# Fitting an antibody Fv to a histidine kinase

The target is a histidine kinase from Actinomycetes, possibly just one domain of it. The site under study spans several strands and a neighbouring loop.

Target sequence: MAAALSALIADSPVPVDLRVPDDTSVPAAVEAAAYFVVSEALTNAAKHAGAQRCEVTLAGTADGGLTVRVRDDGRGGADPDGAGLDGLRRRVEALDGILSVQSPAGGPTVLSAEFPCAS

Starting antibody Fv: VH: EVQLVESGGGLVQPGGSLRLSCAASGFSLSDYGMHWVRQAPGKGLEWVAATDKIGKEKTYADSVKGRFTISADTSKNTAYLQMNSLRAEDTAVYYCARATEEEFWVFDYWGQGTLVTVSS VL: DIQMTQSPSSLSASVGDRVTITCRASQSVIIFLAWYQQKPGKAPKLLIYSVDDLESGVPSRFSGSRSGTDFTLTISSLQPEDFATYYCQQYFKGSTFGQGTKVEIK

This is the structural model for those sequences.
């Protein structure tokens, strides 16, 4: 997971600060979804928000789940309930996850997903 | 030094109006979201209103929606809360609070508050 | 609305004690949880955001943790200046504060 995210970030058009857990074991489906969340959030930051910098944080939860947070310093104003986030929301919710988007006009945009421990 | 100073509180009859001011120093209002949070005597904190840093998006608690208006004047570096149709339950100390740069809903600086009393 | 229930409503403790305050959310708020300290006659002061991130200038004896929808503020060694009321705040959807926990020094 950390290597894939490091490669993704190296290709990012904007600087990204990455924080990943040292040793968090999650199912492959959760890893793939976390990668997708980060990839989509970084794309949105670069293409739509005009962000100059992003922060990506992954953290394991006490119950064996995973939290993913992407913050950008762009222009904000994304609609948390908008159709443009439907694919991302469906991907997260298919794994019983929760998606949050906070994007006040003028920024920042904080996109967060949490995946529970898989059974 | 970041400071927020509220003013404009006082005694008002039900149905009346007041305008609260929040004078900011040590930072520019154009760089931060601003909030109003109130605290009724002996009670906890209740979020009231917010404006983003460009003044485009304004949100309100259901209890004040349609009666209160948040605004900001960046040339005076001052935020405002216009309160109309005041009710007894609006009696509280009103704080203005600054959002952090990183989290719009986390408040790193607060003023000392101004008391609004709505009473016959 | 997301409700935040704090416990206890008040407590008394001695200087040096380990103090814990709990806040329960009525639904998941992920990590969107902050803690504020309010001394009598003063404005609230931010202590912790994102569950466990200490605000600049906050002493390291303060810490936060999460288990599901239960969040805990811990003061590892209570000091006389920690006499205050503590509020949790969810900011997952809008903002809701807990009702507060008053900490009194014996």
């Amino acid at each position: 997971m950390a290597a894939a995210l490091s490669a993704l970030i190296a290709d990012s058009p904007v600087p990204v600060d990455l924080r990943v857990p040292d040793d968090t074991s999650v199912p492959a489906a959760v890893e793939a979804a976390a990668y997708f969340v980060v990839s989509e959030a970084l794309t949105n930051a670069a293409k739509h928000a005009g962000a100059q910098r992003c922060e990506v944080t992954l953290a394991g939860t006490a119950d064996g789940g995973l939290t993913v947070r992407v913050r950008d310093d762009g222009r904000g104003g994304a609609d948390p309930d908008g159709a443009g986030l439907d694919g991302l929301r469906r991907r997260v919710e298919a794994l019983d996850g929760i998606l949050s988007v906070q994007s006040p006009a003028g920024g920042p945009t904080v996109l967060s997903a949490e995946f529970p421990c898989a059974s | 030094e970041v400071q927020l100073v509220e003013s404009g509180g006082g005694l008002v009859q039900p149905g009346g109006s007041l305008r609260l001011s929040c004078a900011a120093s040590g930072f520019s209002l154009s760089d931060y979201g601003m909030h109003w949070v109130r605290q009724a005597p002996g009670k906890g904190l209740e979020w009231v209103a917010a404006t983003d840093k460009i003044g485009k998006e304004k949100t309100y608690a259901d209890s004040v929606k349609g009666r209160f208006t948040i605004s900001a004047d960046t040339s005076k570096n001052t935020a405002y809360l216009q309160m109309n149709s005041l009710r007894a339950e609006d009696t509280a100390v009103y704080y203005c609070a600054r959002a952090t740069e990183e989290e719009f809903w986390v408040f790193d600086y607060w003023g000392q508050g101004t008391l609004v009393t709505v009473s016959s | 609305d997301i409700q935040m229930t704090q416990s206890p409503s008040s407590l008394s403790a001695s200087v040096g004690d380990r103090v814990t305050i709990t806040c329960r959310a009525s639904q998941s708020v992920i990590i969107f949880l902050a803690w504020y300290q309010q001394k009598p006659g003063k404005a609230p002061k931010l202590l912790i955001y994102s569950v466990d991130d200490l605000e600049s200038g906050v002493p390291s004896r303060f810490s936060g943790s999460r288990s599901g929808t239960d969040f805990t503020l811990t003061i590892s060694s209570l000091q006389p200046e920690d006499f205050a009321t503590y509020y949790c705040q969810q900011y997952f959807k809008g903002s809701t504060f807990g009702q507060g926990t008053k900490v009194e020094i014996k």

All structures and binding effects described here were computed, and none was measured. Numbering is sequential along each chain, and antibody residues are labelled VH or VL.

The strands presented target R69, R71, E55 and E114 beside an uncharged stretch of I98, S100, Q102, V110 and S112. The loop included target P104, A105 and G106. At the start, VL lay mainly over the strands, VH CDR-H2 met the loop, and CDR-H3 reached both.

## Trial 1: VL F92K

VL F92, in CDR-L3, rested against target I98 and S100. Compared with the starting design, swapping it for lysine produced tighter predicted binding.

VL K92 gave up that packing and made a backbone hydrogen bond to target Q102. A flexible, polar side chain may have let the loop settle more favourably by this largely polar surface. The swap was carried forward.

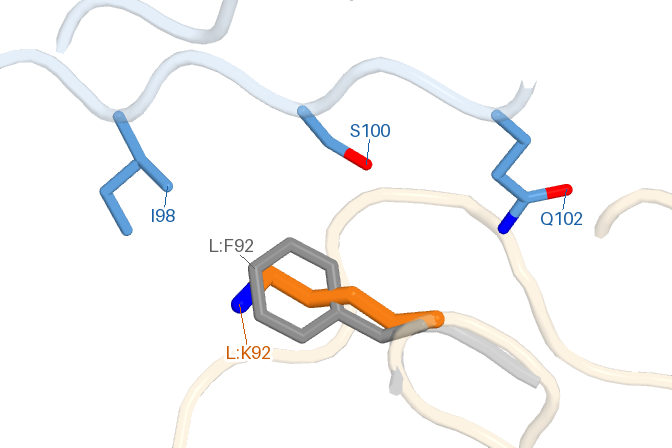
VL F92K beside target I98, S100 and Q102, with the old side chain in gray, the new one in orange and target residues in blue. The close-ups each come from a single predicted structure, whose polar contacts are dashed; the text follows the consensus of the predictions, so the two can differ.

## Trial 2: VH I54S, VH A99S and VL F32N

VH I54 touched target A105, VH A99 had no steady target contact, and VL F32 lay against target V110 and S112. Together, the three swaps were predicted to reduce affinity and were dropped.

VH S54 still touched A105 and VH S99 stayed clear, but VL N32 only grazed target R69, S100 and Q102. VL I31 and S50 also lost target R69, and VH K56 lost A105, although VL I30 gained S112. Removing the aromatic ring plausibly loosened the fit, but no single swap could be blamed.

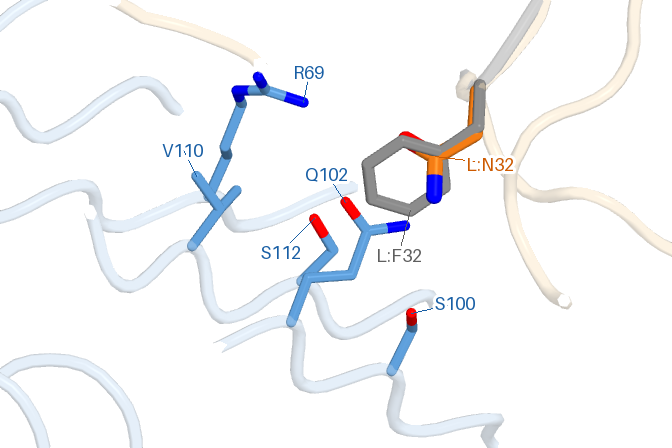
VL F32N with target R69, S100, Q102, V110 and S112.

## Trial 3: VH K53T

VH K53, in CDR-H2, packed against target G106 and hydrogen-bonded to its backbone. By the model's reckoning, the threonine variant was a weaker binder than the best design so far.

VH T53 lost the hydrogen bond and scarcely reached target A105 and G106. It was probably too short to replace lysine, which stayed.

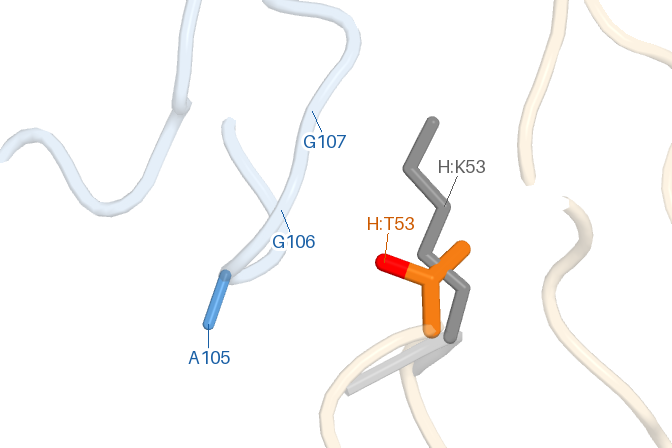
VH K53T near target A105, G106 and G107.

## Trial 4: VH E57A

VH E57, also in CDR-H2, touched target A105 and hydrogen-bonded to its backbone. Alanine here produced looser predicted binding than the best design so far and was set aside.

VH A57 made no steady target contact. VH D52 picked up a hydrogen bond to the A105 backbone and VH I54 reached G106, but these gains apparently did not make up for the glutamate.

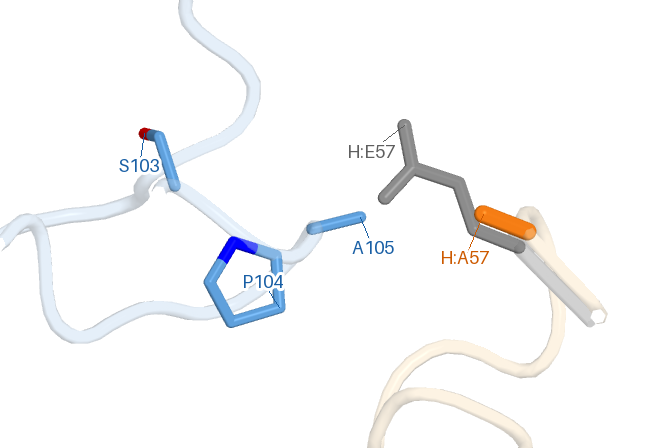
VH E57A near target S103, P104 and A105.

## Trial 5: VL Y91E

VL Y91, in CDR-L3, hydrogen-bonded to target Q102 through its own backbone. The glutamate swap was predicted to be strongly affinity-reducing and was discarded.

VL E91 kept that bond, so the target contacts did not explain the loss. This position often packs between VH and VL, where replacing a ring with a charge could unsettle the binding loops.

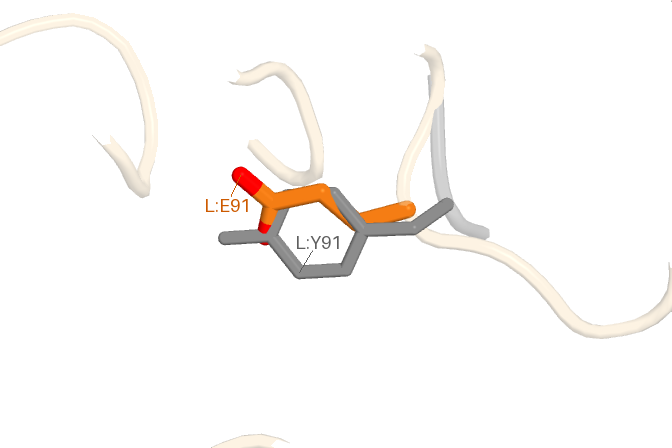
VL Y91E, with no target residue close enough to be drawn.

## Trial 6: VL Y91M

Next, VL Y91, with its backbone bond to target Q102, was swapped for methionine. The model rated this variant a weaker binder than the best design so far, and tyrosine stayed.

The bond again survived, and VH I54 gained contact with target G106. The penalty was smaller than with glutamate, suggesting that a hydrophobic chain could only partly replace the ring's structural support.

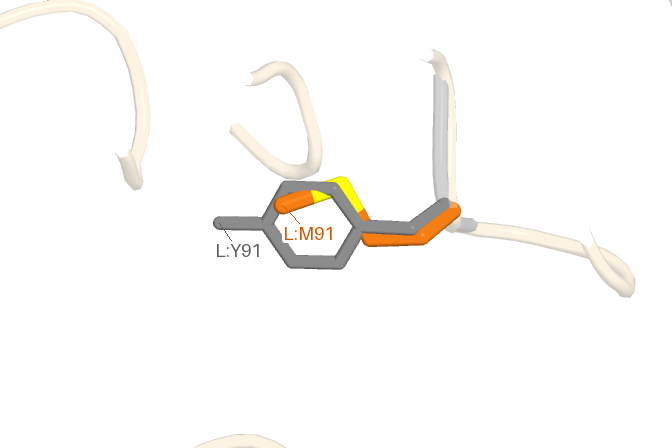
VL Y91M, with no target residue near enough to appear.

## Trial 7: VL I31D

VL I31, in CDR-L1, leaned against target R69. Compared with the best design so far, aspartate produced tighter predicted binding.

VL D31 kept the packing and added a salt bridge to R69, probably the main benefit, since isoleucine cannot pair with a charge. VL S28 gained a hydrogen bond to target E114, VL I30 reached S112, and VL D53 bridged to target R19. Meanwhile, VH E103 lost its bridge to R69 and VH E57 stopped packing against A105. The swap joined VL F92K in the best design so far.

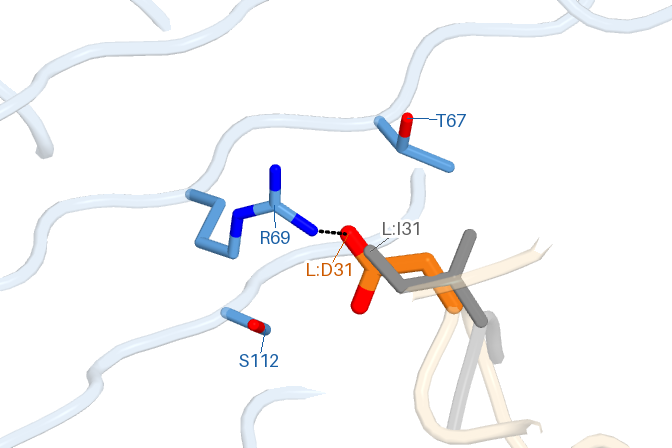
VL I31D with target T67, R69 and S112.

## Trial 8: VH K53Y

VH K53 still held target G106 through packing and a hydrogen bond to the target backbone. The tyrosine swap was computed to lower affinity and was not kept.

VH Y53 made both contacts too, leaving the loss unexplained. Since neither threonine nor tyrosine matched lysine, its combination of reach, flexibility and positive charge may have mattered.

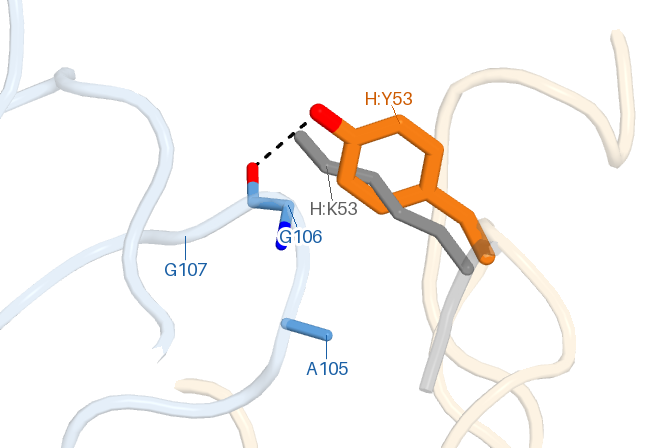
VH K53Y near target A105, G106 and G107.

## Trial 9: VL I30F

VL I30, in CDR-L1, sat against target I98, S112 and E114. In the model, the phenylalanine variant was a far weaker binder than the best design so far and was dropped.

VL F30 kept those neighbours and added target S100 and A113. However, VL D53 lost a salt bridge to target R69, and VL K92 lost packing it had by then made with S100. The larger ring probably displaced nearby residues, so touching more of the target did not mean fitting it better.

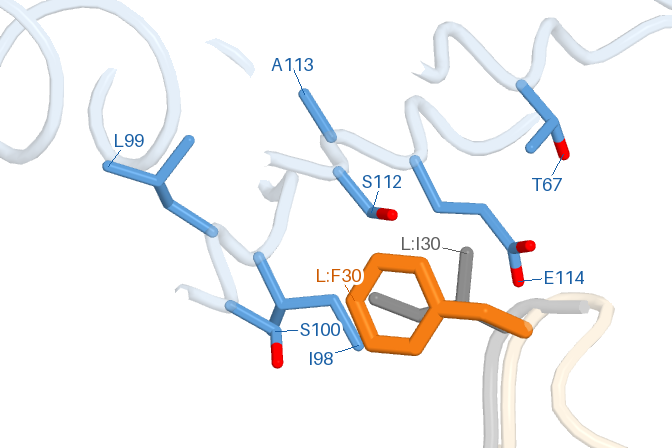
VL I30F among target T67, I98, L99, S100, S112, A113 and E114.

## Trial 10: VH I54D

VH I54, in CDR-H2, covered target A105 and G106. Aspartate produced looser predicted binding than the best design so far, and isoleucine stayed.

VH D54 only brushed those residues. They offer no positive charge to pair with a carboxylate, so a nonpolar side chain likely suited them better.

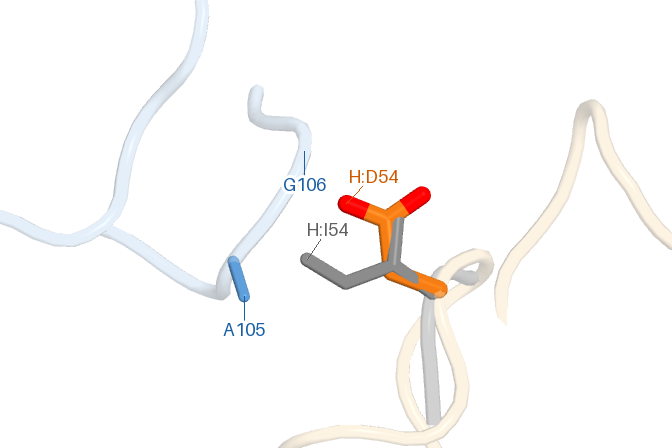
VH I54D beside target A105 and G106.

## Trial 11: VH W105Y

VH W105, in CDR-H3, made only glancing contact with target Q102. The tyrosine swap was predicted to be roughly affinity-neutral.

VH Y105 was just as peripheral, which probably explains why either ring served. The best design so far kept its tryptophan.

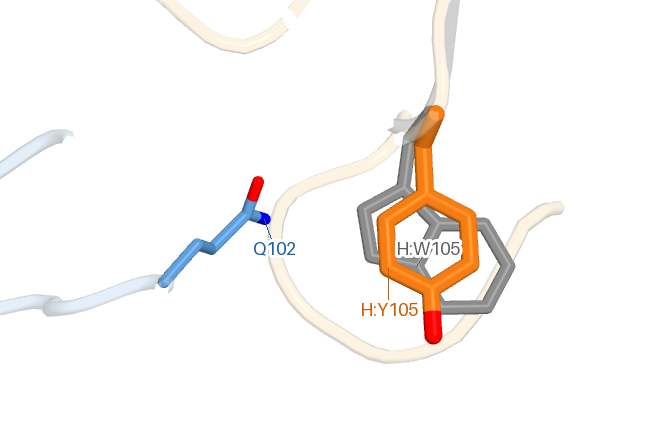
VH W105Y near target Q102.

## Trial 12: VH E102R, VL D53E and VL E55Q

VH E102, in CDR-H3, lay against target R71. In CDR-L2, VL D53 bridged to target R19 and R69, while VL E55 had no steady target contact. By the model's reckoning, the triple variant was a stronger binder than the best design so far, and all three swaps were carried forward.

VH R102 formed a salt bridge with target E55. It also packed against target R71 and made a backbone hydrogen bond to it, despite their like charges. VL E53 kept only the R69 bridge, and VL Q55 stayed clear of the target. The new charge pair may have helped, but no swap was tested alone.

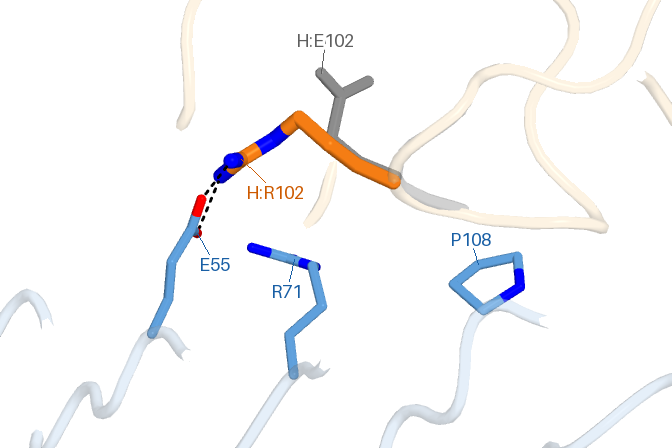
VH E102R with target E55, R71 and P108.

## Trial 13: VL D31P

VL D31 now packed against target R69, formed a salt bridge with it and hydrogen-bonded to target S112. Proline produced far looser predicted binding than the best design so far and was discarded.

VL P31 hardly touched either residue. VL I30 shifted from target I98 and S112 to T67, and VL F32 lost S100. New bonds to R69 from VH E103 and VL S50 did not compensate. Besides removing the charge, proline probably distorted CDR-L1.

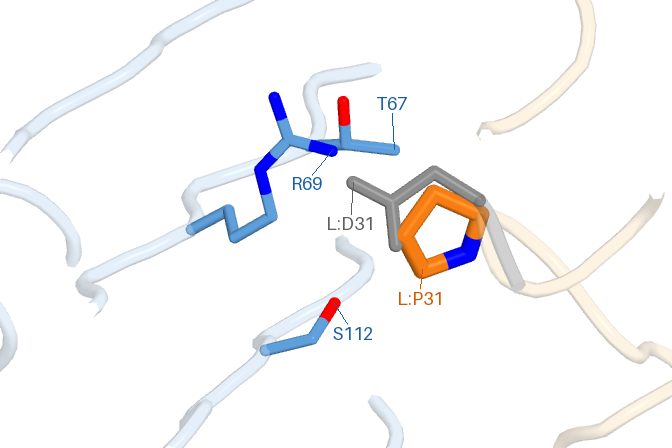
VL D31P with target T67, R69 and S112.

## Trial 14: VL D31G

VL D31, the partner of target R69 and S112, was then swapped for glycine. This was predicted to reduce affinity, so aspartate stayed.

VL G31 had no steady target contact and VL F32 lost target S100, though VL S50 bonded to R69 and VH E57 touched A105. Glycine cost less than proline, perhaps because it strained the loop less. Isoleucine, proline and glycine all lacked the carboxylate, supporting a role for the salt bridge.

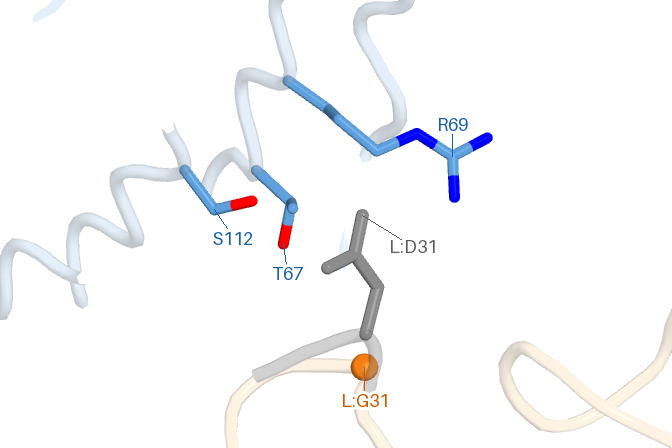
VL D31G with target T67, R69 and S112.

## The best design overall

The design from trial 12 was best, carrying VH E102R and VL I31D, D53E, E55Q and F92K. It was predicted to bind far better than the start, with a confidently modelled interface.

Final sequences: VH: EVQLVESGGGLVQPGGSLRLSCAASGFSLSDYGMHWVRQAPGKGLEWVAATDKIGKEKTYADSVKGRFTISADTSKNTAYLQMNSLRAEDTAVYYCARATEREFWVFDYWGQGTLVTVSS VL: DIQMTQSPSSLSASVGDRVTITCRASQSVIDFLAWYQQKPGKAPKLLIYSVDELQSGVPSRFSGSRSGTDFTLTISSLQPEDFATYYCQQYKKGSTFGQGTKVEIK

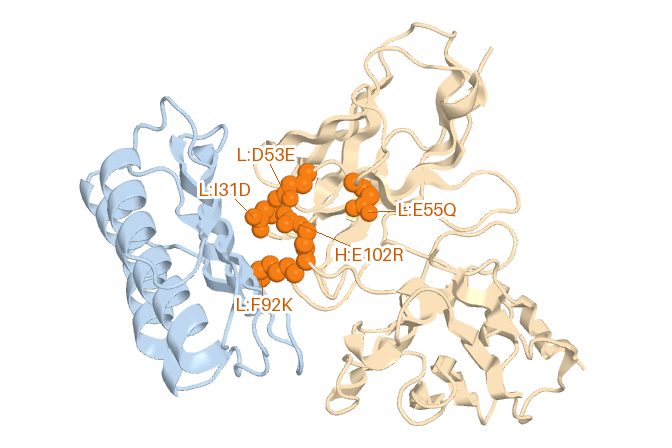
The whole final complex, with the target in pale blue, the binder in pale orange and side chains that differ from the start as orange spheres.

## What this target wants from a binder

On the strands, the predictions favoured matched charges. The clearest case was aspartate at VL 31, facing target R69. VL E53 also paired with R69, VH E103 with R71, VL R66 with E114 and VH R102 with target E55, though these pairs were not tested individually.

The uncharged stretch was best served in the models by isoleucine at VL 30 and lysine at VL 92. VL F32 covered much of it, but was changed only alongside other residues. Tyrosine was preferred at VL 91, although its contact with target Q102 came from the backbone.

At the target loop, the predictions favoured lysine at VH 53 and nonpolar isoleucine at VH 54. Glutamate outperformed alanine at VH 57, though it had no steady contact in the final model. VH 105 tolerated either tryptophan or tyrosine.

The predictions argued most strongly against a bulky ring at VL 30, proline at VL 31 and glutamate at VL 91.